Designing an antibody against a bacterial four-helix bundle

The target was a four-helix bundle protein from bacteria. The site was a mostly helical surface, with exposed hydrophobic side chains, charged flanks and a short connecting loop.

Here is the target: MEKFNFEELKVYQKSLMLIDEVYKQTRHFPKEEIYGLTSQFRRAASSIALNISEGAGSTNPEFRRYLQIALNSVKECVVCVEIAKRQSFIKKDDYDKFRNNLAELSKMITSLMKYLNK

And here is the starting antibody Fv: VH: QVQLVQSGAEVKKPGASVKVSCKAFGYRASRLNIHWVRQAPGQGLEWVGWINMYFDFTNYAQKFQGRVTMTRDTSISTAYMELSRLRSDDTAVYYCARILARGLTHDIWGQGTMVTVSS VL: DIQMTQSPSSVSASVGDRVTIACRASESIFNYLNWYQQRPGKAPQLLIYAASTLESGVPSRFSGSGSGTDFTLTINSLQPEDFATYYCQQLNIWSATFGGGTKLEIK

The two are predicted to dock like this:
């Protein structure tokens, strides 16, 4: 009970850090992407934190459902990062940082979902 | 079902501070995101700030930065909003609310707390 | 802070009318937009979340549309209880900004 509070806090904090980095990097994307990749990346990243925050105050079955939505949003972020790399919107080092952060978020969310599964 | 119950009306002089409480009842009431929204007489809704009671994160509207502090006591599932250096234009009803983006659970508002600032 | 511009500020209408209220965000808020109804002396009540999804118990004459920066609340076939003030409100991980409100008055 008490020990999963730390894991929930940590995943929330990491999701906020991801949002910061997404806004930092997408600020420099071409203007024609404002309603395209920029919007999609920012939406997906924001969705992760919003679902964790809303879900944490819910029942365990509801929280698990919120976490599934968050996990799907992590997958959307991976697609956005891959597109950004292929279009040369981000550098290799920034791509690697995104992929590492997203992989860690995916692992943490999955672990929380397993814990909440009864 | 979650409910939010606020402290009673306050009358303050300019320059004073006010601390409004918002007690949450229900399952995991100590984990809620609590927003504070005010409404001056005859005016619209104005967001003041929020606190995530579970993760203990706060963010305030720029207008109130430096004058507002939001805290919580998770042992009694209560959020607090303290507004300092009160002015007459701080006279308003102050609401606490659980505001949601995704809607898998229900939006909930407290009954409001009238704060009157007069000399 | 995100700015939410709501129009019109007031509208006069009759029972049975159709009313449309507009809301514009200063930057994309995706579909993270709520609509609230507030009757005099009462706390606001959520009507619509996620731009277009009705809250439980809200009559189907209310509908919401839009995404990104431009949003609309539509009330079909106004009823006497619909004369109130309506607010749009964005929600992100940092803030919950309200529009200026639209007062719907009986003609």
């Amino acid at each position: 009970m008490e020990k999963f509070n730390f894991e929930e806090l940590k995943v929330y904090q990491k999701s906020l850090m991801l949002i910061d980095e997404v806004y930092k990097q997408t600020r420099h994307f071409p203007k024609e992407e404002i309603y395209g990749l920029t919007s999609q990346f920012r939406r997906a990243a924001s969705s992760i934190a919003l679902n964790i925050s809303e879900g944490a105050g819910s029942t365990n079955p509801e929280f698990r459902r919120y976490l599934q939505i968050a996990l799907n949003s992590v997958k959307e972020c991976v697609v956005c990062v891959e597109i950004a790399k292929r279009q040369s919107f981000i550098k290799k080092d920034d791509y690697d940082k995104f992929r590492n952060n997203l992989a860690e978020l995916s692992k943490m969310i999955t672990s929380l979902m397993k814990y909440l599964n009864k | 079902q979650v409910q939010l119950v606020q402290s009673g009306a306050e009358v303050k002089k300019p320059g004073a501070s006010v601390k409004v409480s918002c007690k949450a009842f229900g399952y995991r009431a100590s984990r809620l995101n609590i927003h504070w929204v005010r409404q001056a007489p005859g005016q619209g809704l104005e967001w003041v700030g929020w606190i995530n009671m579970y993760f203990d994160f706060t963010n305030y509207a720029q207008k109130f930065q430096g004058r507002v502090t939001m805290t919580r006591d998770t042992s009694i599932s209560t959020a607090y909003m303290e507004l300092s250096r009160l002015r007459s234009d701080d006279t308003a009803v102050y609401y606490c609310a659980r505001i949601l983006a995704r809607g898998l659970t229900h939006d909930i508002w407290g009954q409001g707390t009238m704060v009157t600032v007069s000399s | 802070d995100i700015q939410m511009t709501q129009s019109p500020s007031s509208v006069s209408a009759s029972v049975g009318d159709r009313v449309t209220i507009a809301c514009r965000a200063s930057e994309s808020i995706f579909n993270y937009l709520n609509w609230y109804q507030q009757r005099p002396g009462k706390a606001p009540q959520l009507l619509i979340y996620a731009a277009s999804t009705l809250e439980s118990g809200v009559p189907s004459r209310f509908s919401g549309s839009g995404s990104g920066t431009d949003f609309t609340l539509t009330i079909n076939s106004l009823q006497p209880e619909d004369f109130a003030t309506y607010y749009c409100q964005q929600l992100n991980i940092w803030s919950a900004t309200f529009g200026g409100g639209t007062k719907l008055e009986i003609k």

Numbering runs sequentially along each chain. Antibody residues carry VH or VL, and unlabelled residues are the target's. Every structure was computed and nothing was measured, so take each binding effect as a prediction.

We began with VH Arg28Gln + VH Asn52Tyr + VL Tyr32Met. The arginine had hydrogen-bonded to Asn60 and the Ser58 backbone, the asparagine to Ser53, and the tyrosine had rested against Leu50. The predicted outcome for engagement of the target was a loss. VH Gln28 gave up its bonds for contact with Gly57, while VL Met32 kept Leu50. VH Tyr52 bonded to Glu8, but VH Tyr54 lost that partner, so the added ring may have displaced a useful neighbour. The start remained the working design.

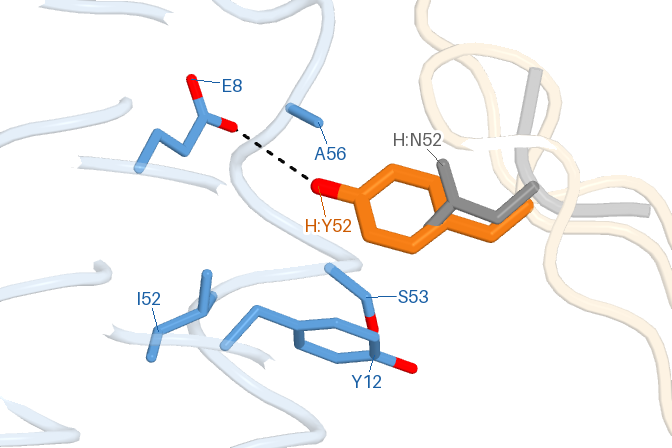
VH Asn52Tyr is shown near Glu8, Tyr12 and Ser53, with the old side chain gray, the new one orange and target residues blue. In every panel, a dashed line is a polar contact in that particular model; a bond that most other predictions lack is treated as absent in the text.

Round two tried VH Arg31Pro + VH Phe55Val + VL Ile93Leu. The arginine had formed a salt bridge with Glu8, the phenylalanine had nestled among Leu9, Tyr12 and Ile52, and the isoleucine had met Leu16, Ile19, Ala49 and Leu50. Predicted binding was greatly diminished. The antibody could not be placed reliably, leaving no contacts to explain why, and the edits were dropped.

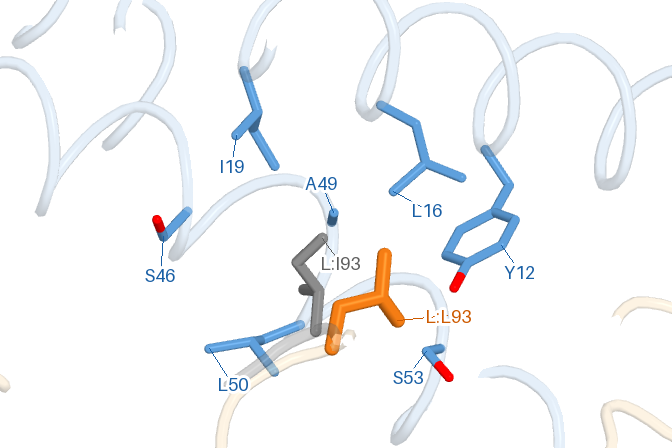
VL Ile93Leu is overlaid on the earlier pose near Leu16, Ile19 and Leu50.

Round three brought VH Phe57Tyr + VH Ala101Asn + VL Tyr32Glu. The phenylalanine had touched Leu16 and the other two Leu50, with the alanine's backbone also bonding to Glu54. As a result of these edits, predicted affinity increased, and this became the working design. VH Tyr57 reached Tyr12 as well as Leu16, VL Glu32 lay against Arg43, and VH Asn101 had no lasting partner. Broader aromatic contact and an acid beside a basic patch may both have helped.

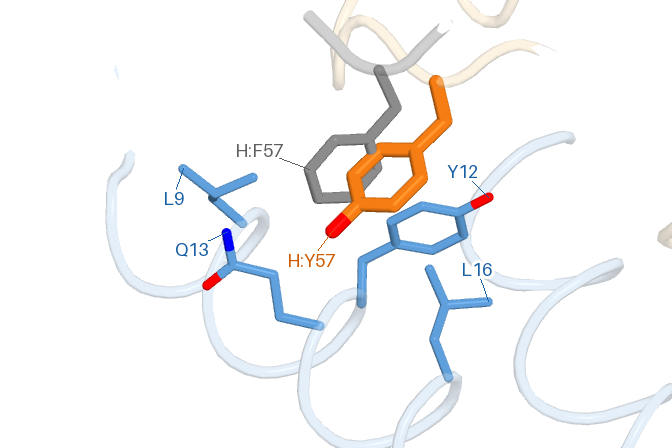
VH Phe57Tyr is shown with Tyr12 and Leu16.

In round four came VH Phe55Ile + VH Arg98Ser + VH Thr105Phe, replacing the ring beside Leu9 and Tyr12 and the hydrogen-bond partners of Ser58 and Tyr66, respectively. The set sharply weakened modelled binding and was discarded. No dependable arrangement emerged, though a large loss had now twice accompanied removal of that ring.

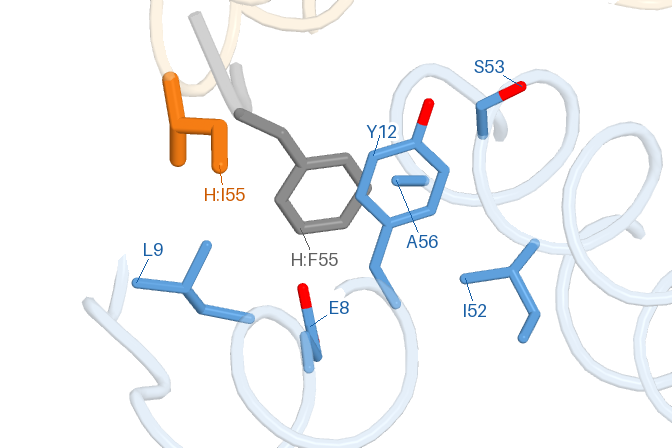
VH Phe55Ile is overlaid on the earlier pose near Leu9, Tyr12 and Ile52.

Round five made VH Tyr27Arg + VH Arg98Tyr + VH Arg102His. In order, the old residues had touched Thr59, bonded to Ser58, and grazed Asn51, Glu54 and Ile69. The computed outcome was a loss, so the working design stood. The antibody shifted, and among the new residues only VH Tyr98 kept even a faint contact, with Glu54. VH Arg28 lost its hydrogen bonds and VH Arg31 its salt bridge, suggesting a partly indirect cost.

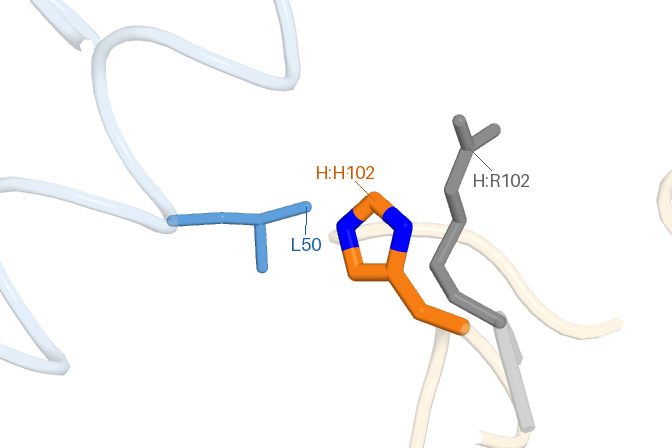
VH Arg102His is shown near Leu50, with the old antibody overlaid on the new pose.

Round six examined VH Gly103Ser + VH Thr105Val + VL Ile93Phe. The glycine had lacked a regular partner, the threonine had bonded to Tyr66, and the isoleucine by then lay against Ser46, Ala49 and Leu50. Predicted binding was enhanced, and all three were carried forward. VL Phe93 kept those neighbours and added Leu16 and Ile19, plausibly filling the hydrophobic space between helices better. VH Val105 met Glu62, while VH Ser103 stayed free.

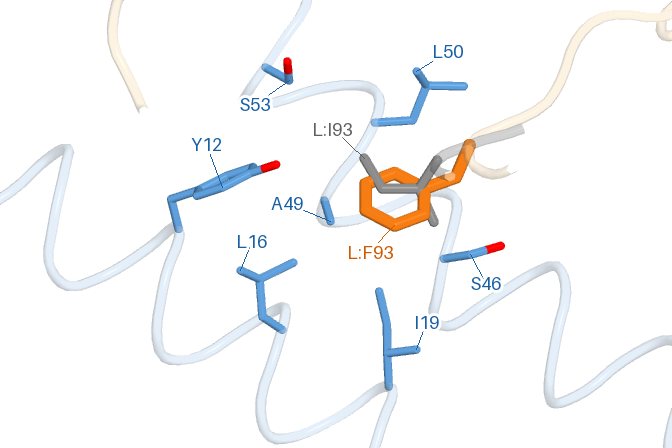
VL Ile93Phe is shown among Leu16, Ile19, Ala49 and Leu50.

Round seven combined VH Arg31Ala + VH Leu100Ile + VL Glu32Arg. The arginine had bonded to Asn5, Glu8 and the Ala56 backbone, the leucine had leaned on Glu54, and the glutamate had brushed Arg43. As a result of the edits, expected affinity fell steeply, and none was kept. There was no trustworthy complex to inspect, but lost polar bonds and a positive charge near Arg43 were both plausible causes.

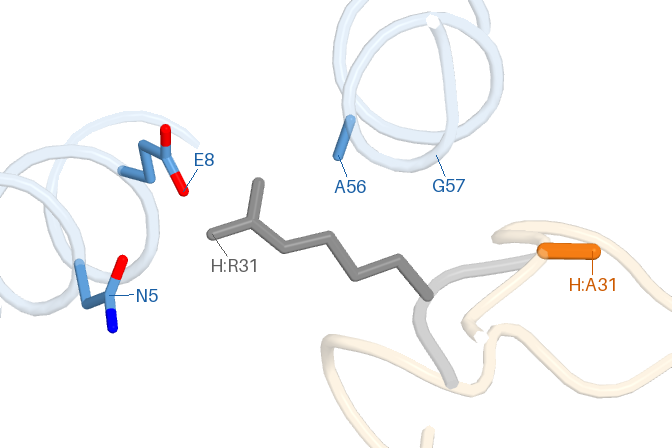
VH Arg31Ala is overlaid on the earlier pose near Asn5, Glu8 and Ala56.

Round eight tried VH Arg31Lys + VH Phe55Ser + VH Arg102Glu. The first arginine had held Asn5 and Glu8, the ring had spanned Leu9, Tyr12, Ile52 and their neighbours, and the second arginine had contacted Tyr66 and Ile69. These edits greatly weakened predicted binding and were set aside. VH Lys31 preserved the salt bridge and VH Glu102 kept both partners, but VH Ser55 touched only Tyr12. That made the missing ring the likeliest cause, although it was not tested alone.

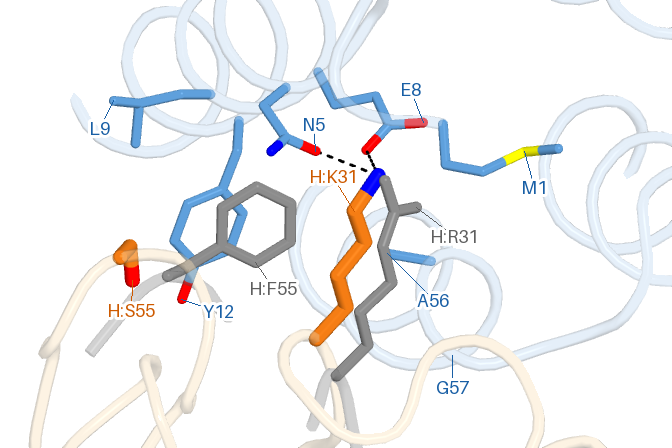
VH Arg31Lys + VH Phe55Ser are shown with Asn5, Glu8, Leu9 and Tyr12.

Round nine introduced VH Asp56Gly + VH Ile99Leu + VH Leu100Asn. The aspartate had made no consistent contact, the isoleucine had grazed Glu54, and the leucine had rested on it. The predicted outcome for engagement was an improvement, giving a new working design. VH Leu99 met Leu50, while the other two had no stable partners. The antibody shifted, and VH Arg28 gained a salt bridge with Glu62, so the benefit may have come from reseating the interface.

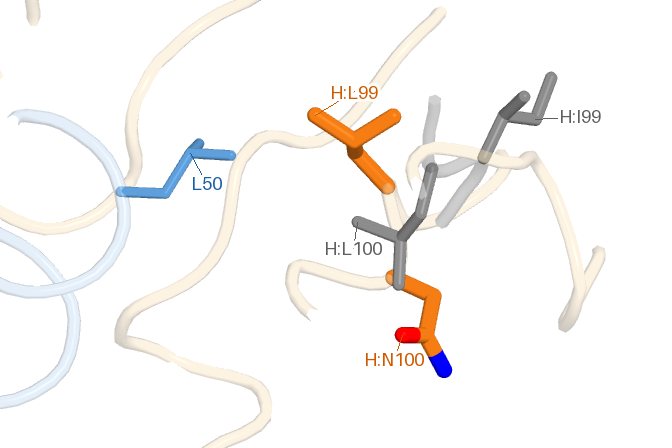
VH Ile99Leu + VH Leu100Asn are shown near Leu50, with the old antibody overlaid on the new pose.

Round ten examined VH Phe55Lys + VL Phe30Gln + VL Trp94Met. The first ring had covered Leu9, Tyr12 and Ile52, the second Thr38 and Arg42, and the third Leu16, Ile19, Asp20 and Tyr23. Modelled binding was severely diminished, and the set was dropped. No placement was convincing, perhaps because so much aromatic surface went at once.

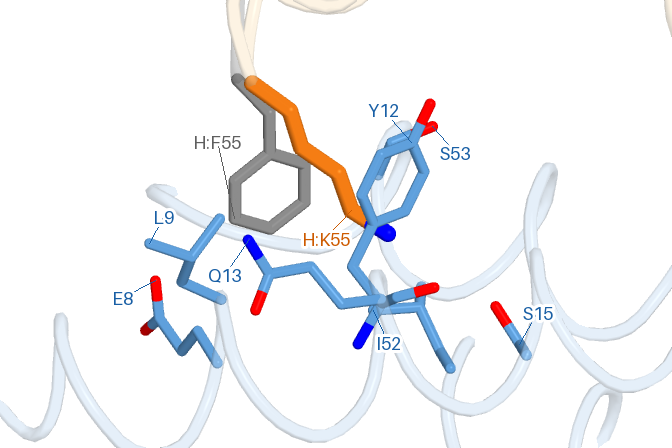
VH Phe55Lys is overlaid on the earlier pose near Leu9, Tyr12 and Ile52.

In round eleven came VH Tyr54Leu + VL Asn31Glu + VL Glu32Tyr. The tyrosine had hydrogen-bonded to Glu8 and the asparagine to Ser39, while the glutamate had bonded to Tyr23 and paired with Arg42. With these edits, computed affinity decreased, leaving the working design unchanged. VH Leu54 lay against Ser53, and both new VL residues made only glancing contacts. The lost polar bonds probably mattered.

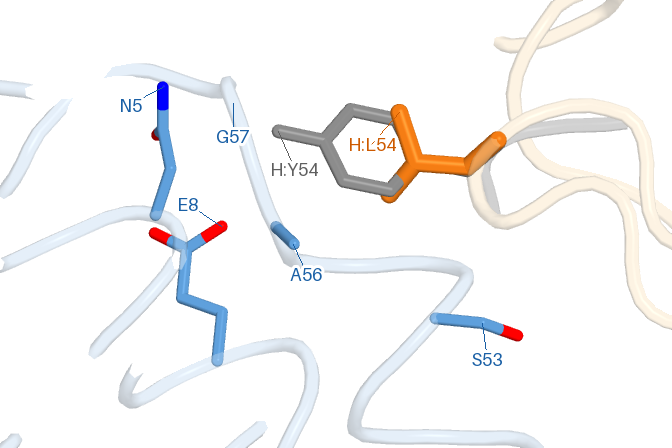
VH Tyr54Leu is shown with Glu8, Ser53 and Ala56.

Round twelve made VH Asn33His + VH Tyr57Ile + VL Phe30Gly. The asparagine had skimmed Leu50, the tyrosine had covered Tyr12 and Leu16, and the phenylalanine Thr38 and Arg42. The combination weakened predicted binding and was not kept. VH His33 bonded to Tyr12 and VH Ile57 met Leu9, Tyr12 and Gln13, but VL Gly30 only brushed Ile34 and Tyr35. The new contacts apparently could not offset the lost rings and a looser hold by VH Arg28.

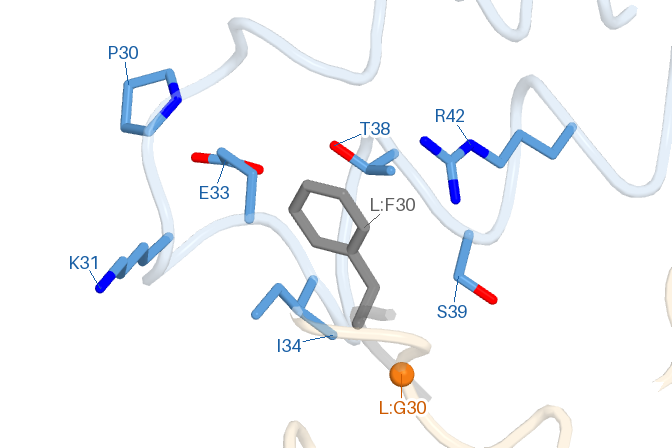
VL Phe30Gly is shown with Ile34, Thr38 and Arg42.

Round thirteen brought VH Tyr54His + VH Ser103Gly + VL Asn92Asp. The tyrosine had bonded to Glu8 and covered Ala56 and Gly57, the serine had been free, and the asparagine had touched Tyr23. The expected outcome for engagement was a loss, and the working design stayed. VH Gly103 grazed Arg43 and VL Asp92 kept Tyr23, but VH His54 retained only Ala56. Like leucine, histidine seemed unable to replace the tyrosine's reach to Glu8.

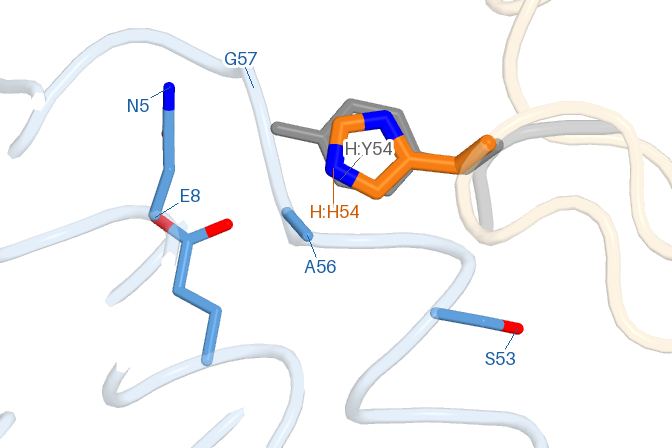
VH Tyr54His is shown with Glu8, Ala56 and Gly57.

Round fourteen examined VH Arg28Asn + VH Tyr57Met + VH Leu99Val. The arginine had linked Glu54, Ser58, Glu62 and Tyr66, the tyrosine had met Tyr12 and Leu16, and the leucine Leu50. Predicted binding was greatly diminished, so these were discarded. VH Met57 kept both neighbours, but VH Asn28 bonded only to Glu54, and VH Val99 lost Leu50. Those two side chains were probably too short.

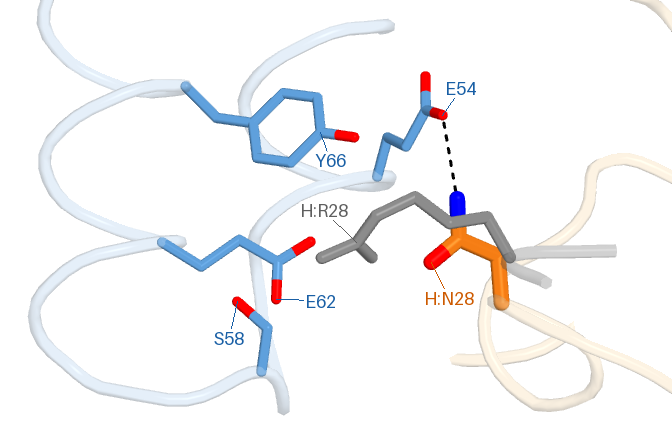
VH Arg28Asn is shown with Glu54, Ser58, Glu62 and Tyr66.

Round fifteen tried VH Asn101Ala + VH Ser103Ala + VH Leu104Ile. The asparagine by then bonded to Glu54 and the Leu50 backbone, the serine had no regular partner, and the leucine skimmed Arg43 and Leu50. As a result of the edits, modelled affinity decreased, and they were dropped. VH Ala101 still touched Leu50 but lost both hydrogen bonds, the likeliest cost, since contacts at the other two positions changed little.

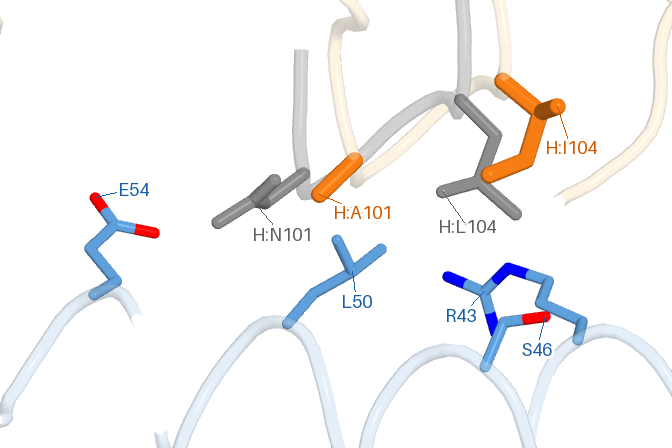
VH Asn101Ala + VH Leu104Ile are shown with Arg43, Leu50 and Glu54.

The best design overall came from round nine and also carried the edits of rounds three and six. It was predicted to bind far better than the start.

Here is its sequence: VH: QVQLVQSGAEVKKPGASVKVSCKAFGYRASRLNIHWVRQAPGQGLEWVGWINMYFGYTNYAQKFQGRVTMTRDTSISTAYMELSRLRSDDTAVYYCARLNNRSLVHDIWGQGTMVTVSS VL: DIQMTQSPSSVSASVGDRVTIACRASESIFNELNWYQQRPGKAPQLLIYAASTLESGVPSRFSGSGSGTDFTLTINSLQPEDFATYYCQQLNFWSATFGGGTKLEIK

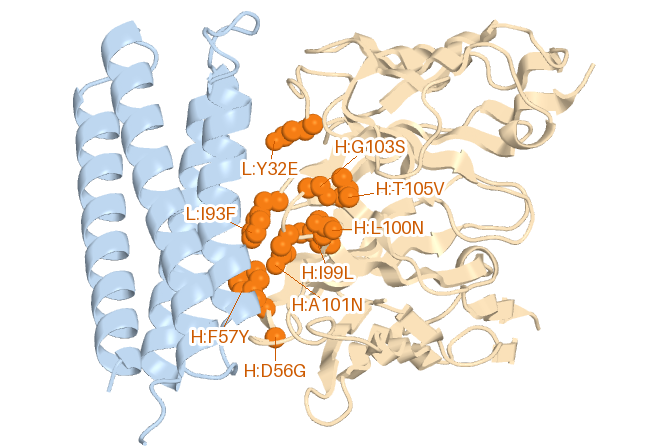
The whole final complex is shown with the target pale blue, the antibody pale orange and side chains that differ from the start as orange spheres.

So what did this target want? Edits always came in groups, so each position's role is an inference. The predictions favored aromatic rings across the hydrophobic helical face: VH Phe55 against Leu9, Tyr12 and Ile52, VH Tyr57 beside it, VL Phe93 and VL Trp94 over Leu16 and Ile19, and VL Phe30 farther out by Thr38. VH Leu99 added cover for Leu50. Around these, they favored polar side chains with suitable reach and charge: VH Arg28 at Glu62, VH Arg31 along the loop at Gly57 and Ser58, VH Tyr54 at Glu8, VH Asn101 at Glu54, and VL Glu32 at Arg42. They argued against shortening those arginines, giving up that acid and, most consistently, replacing VH Phe55 with a nonaromatic side chain.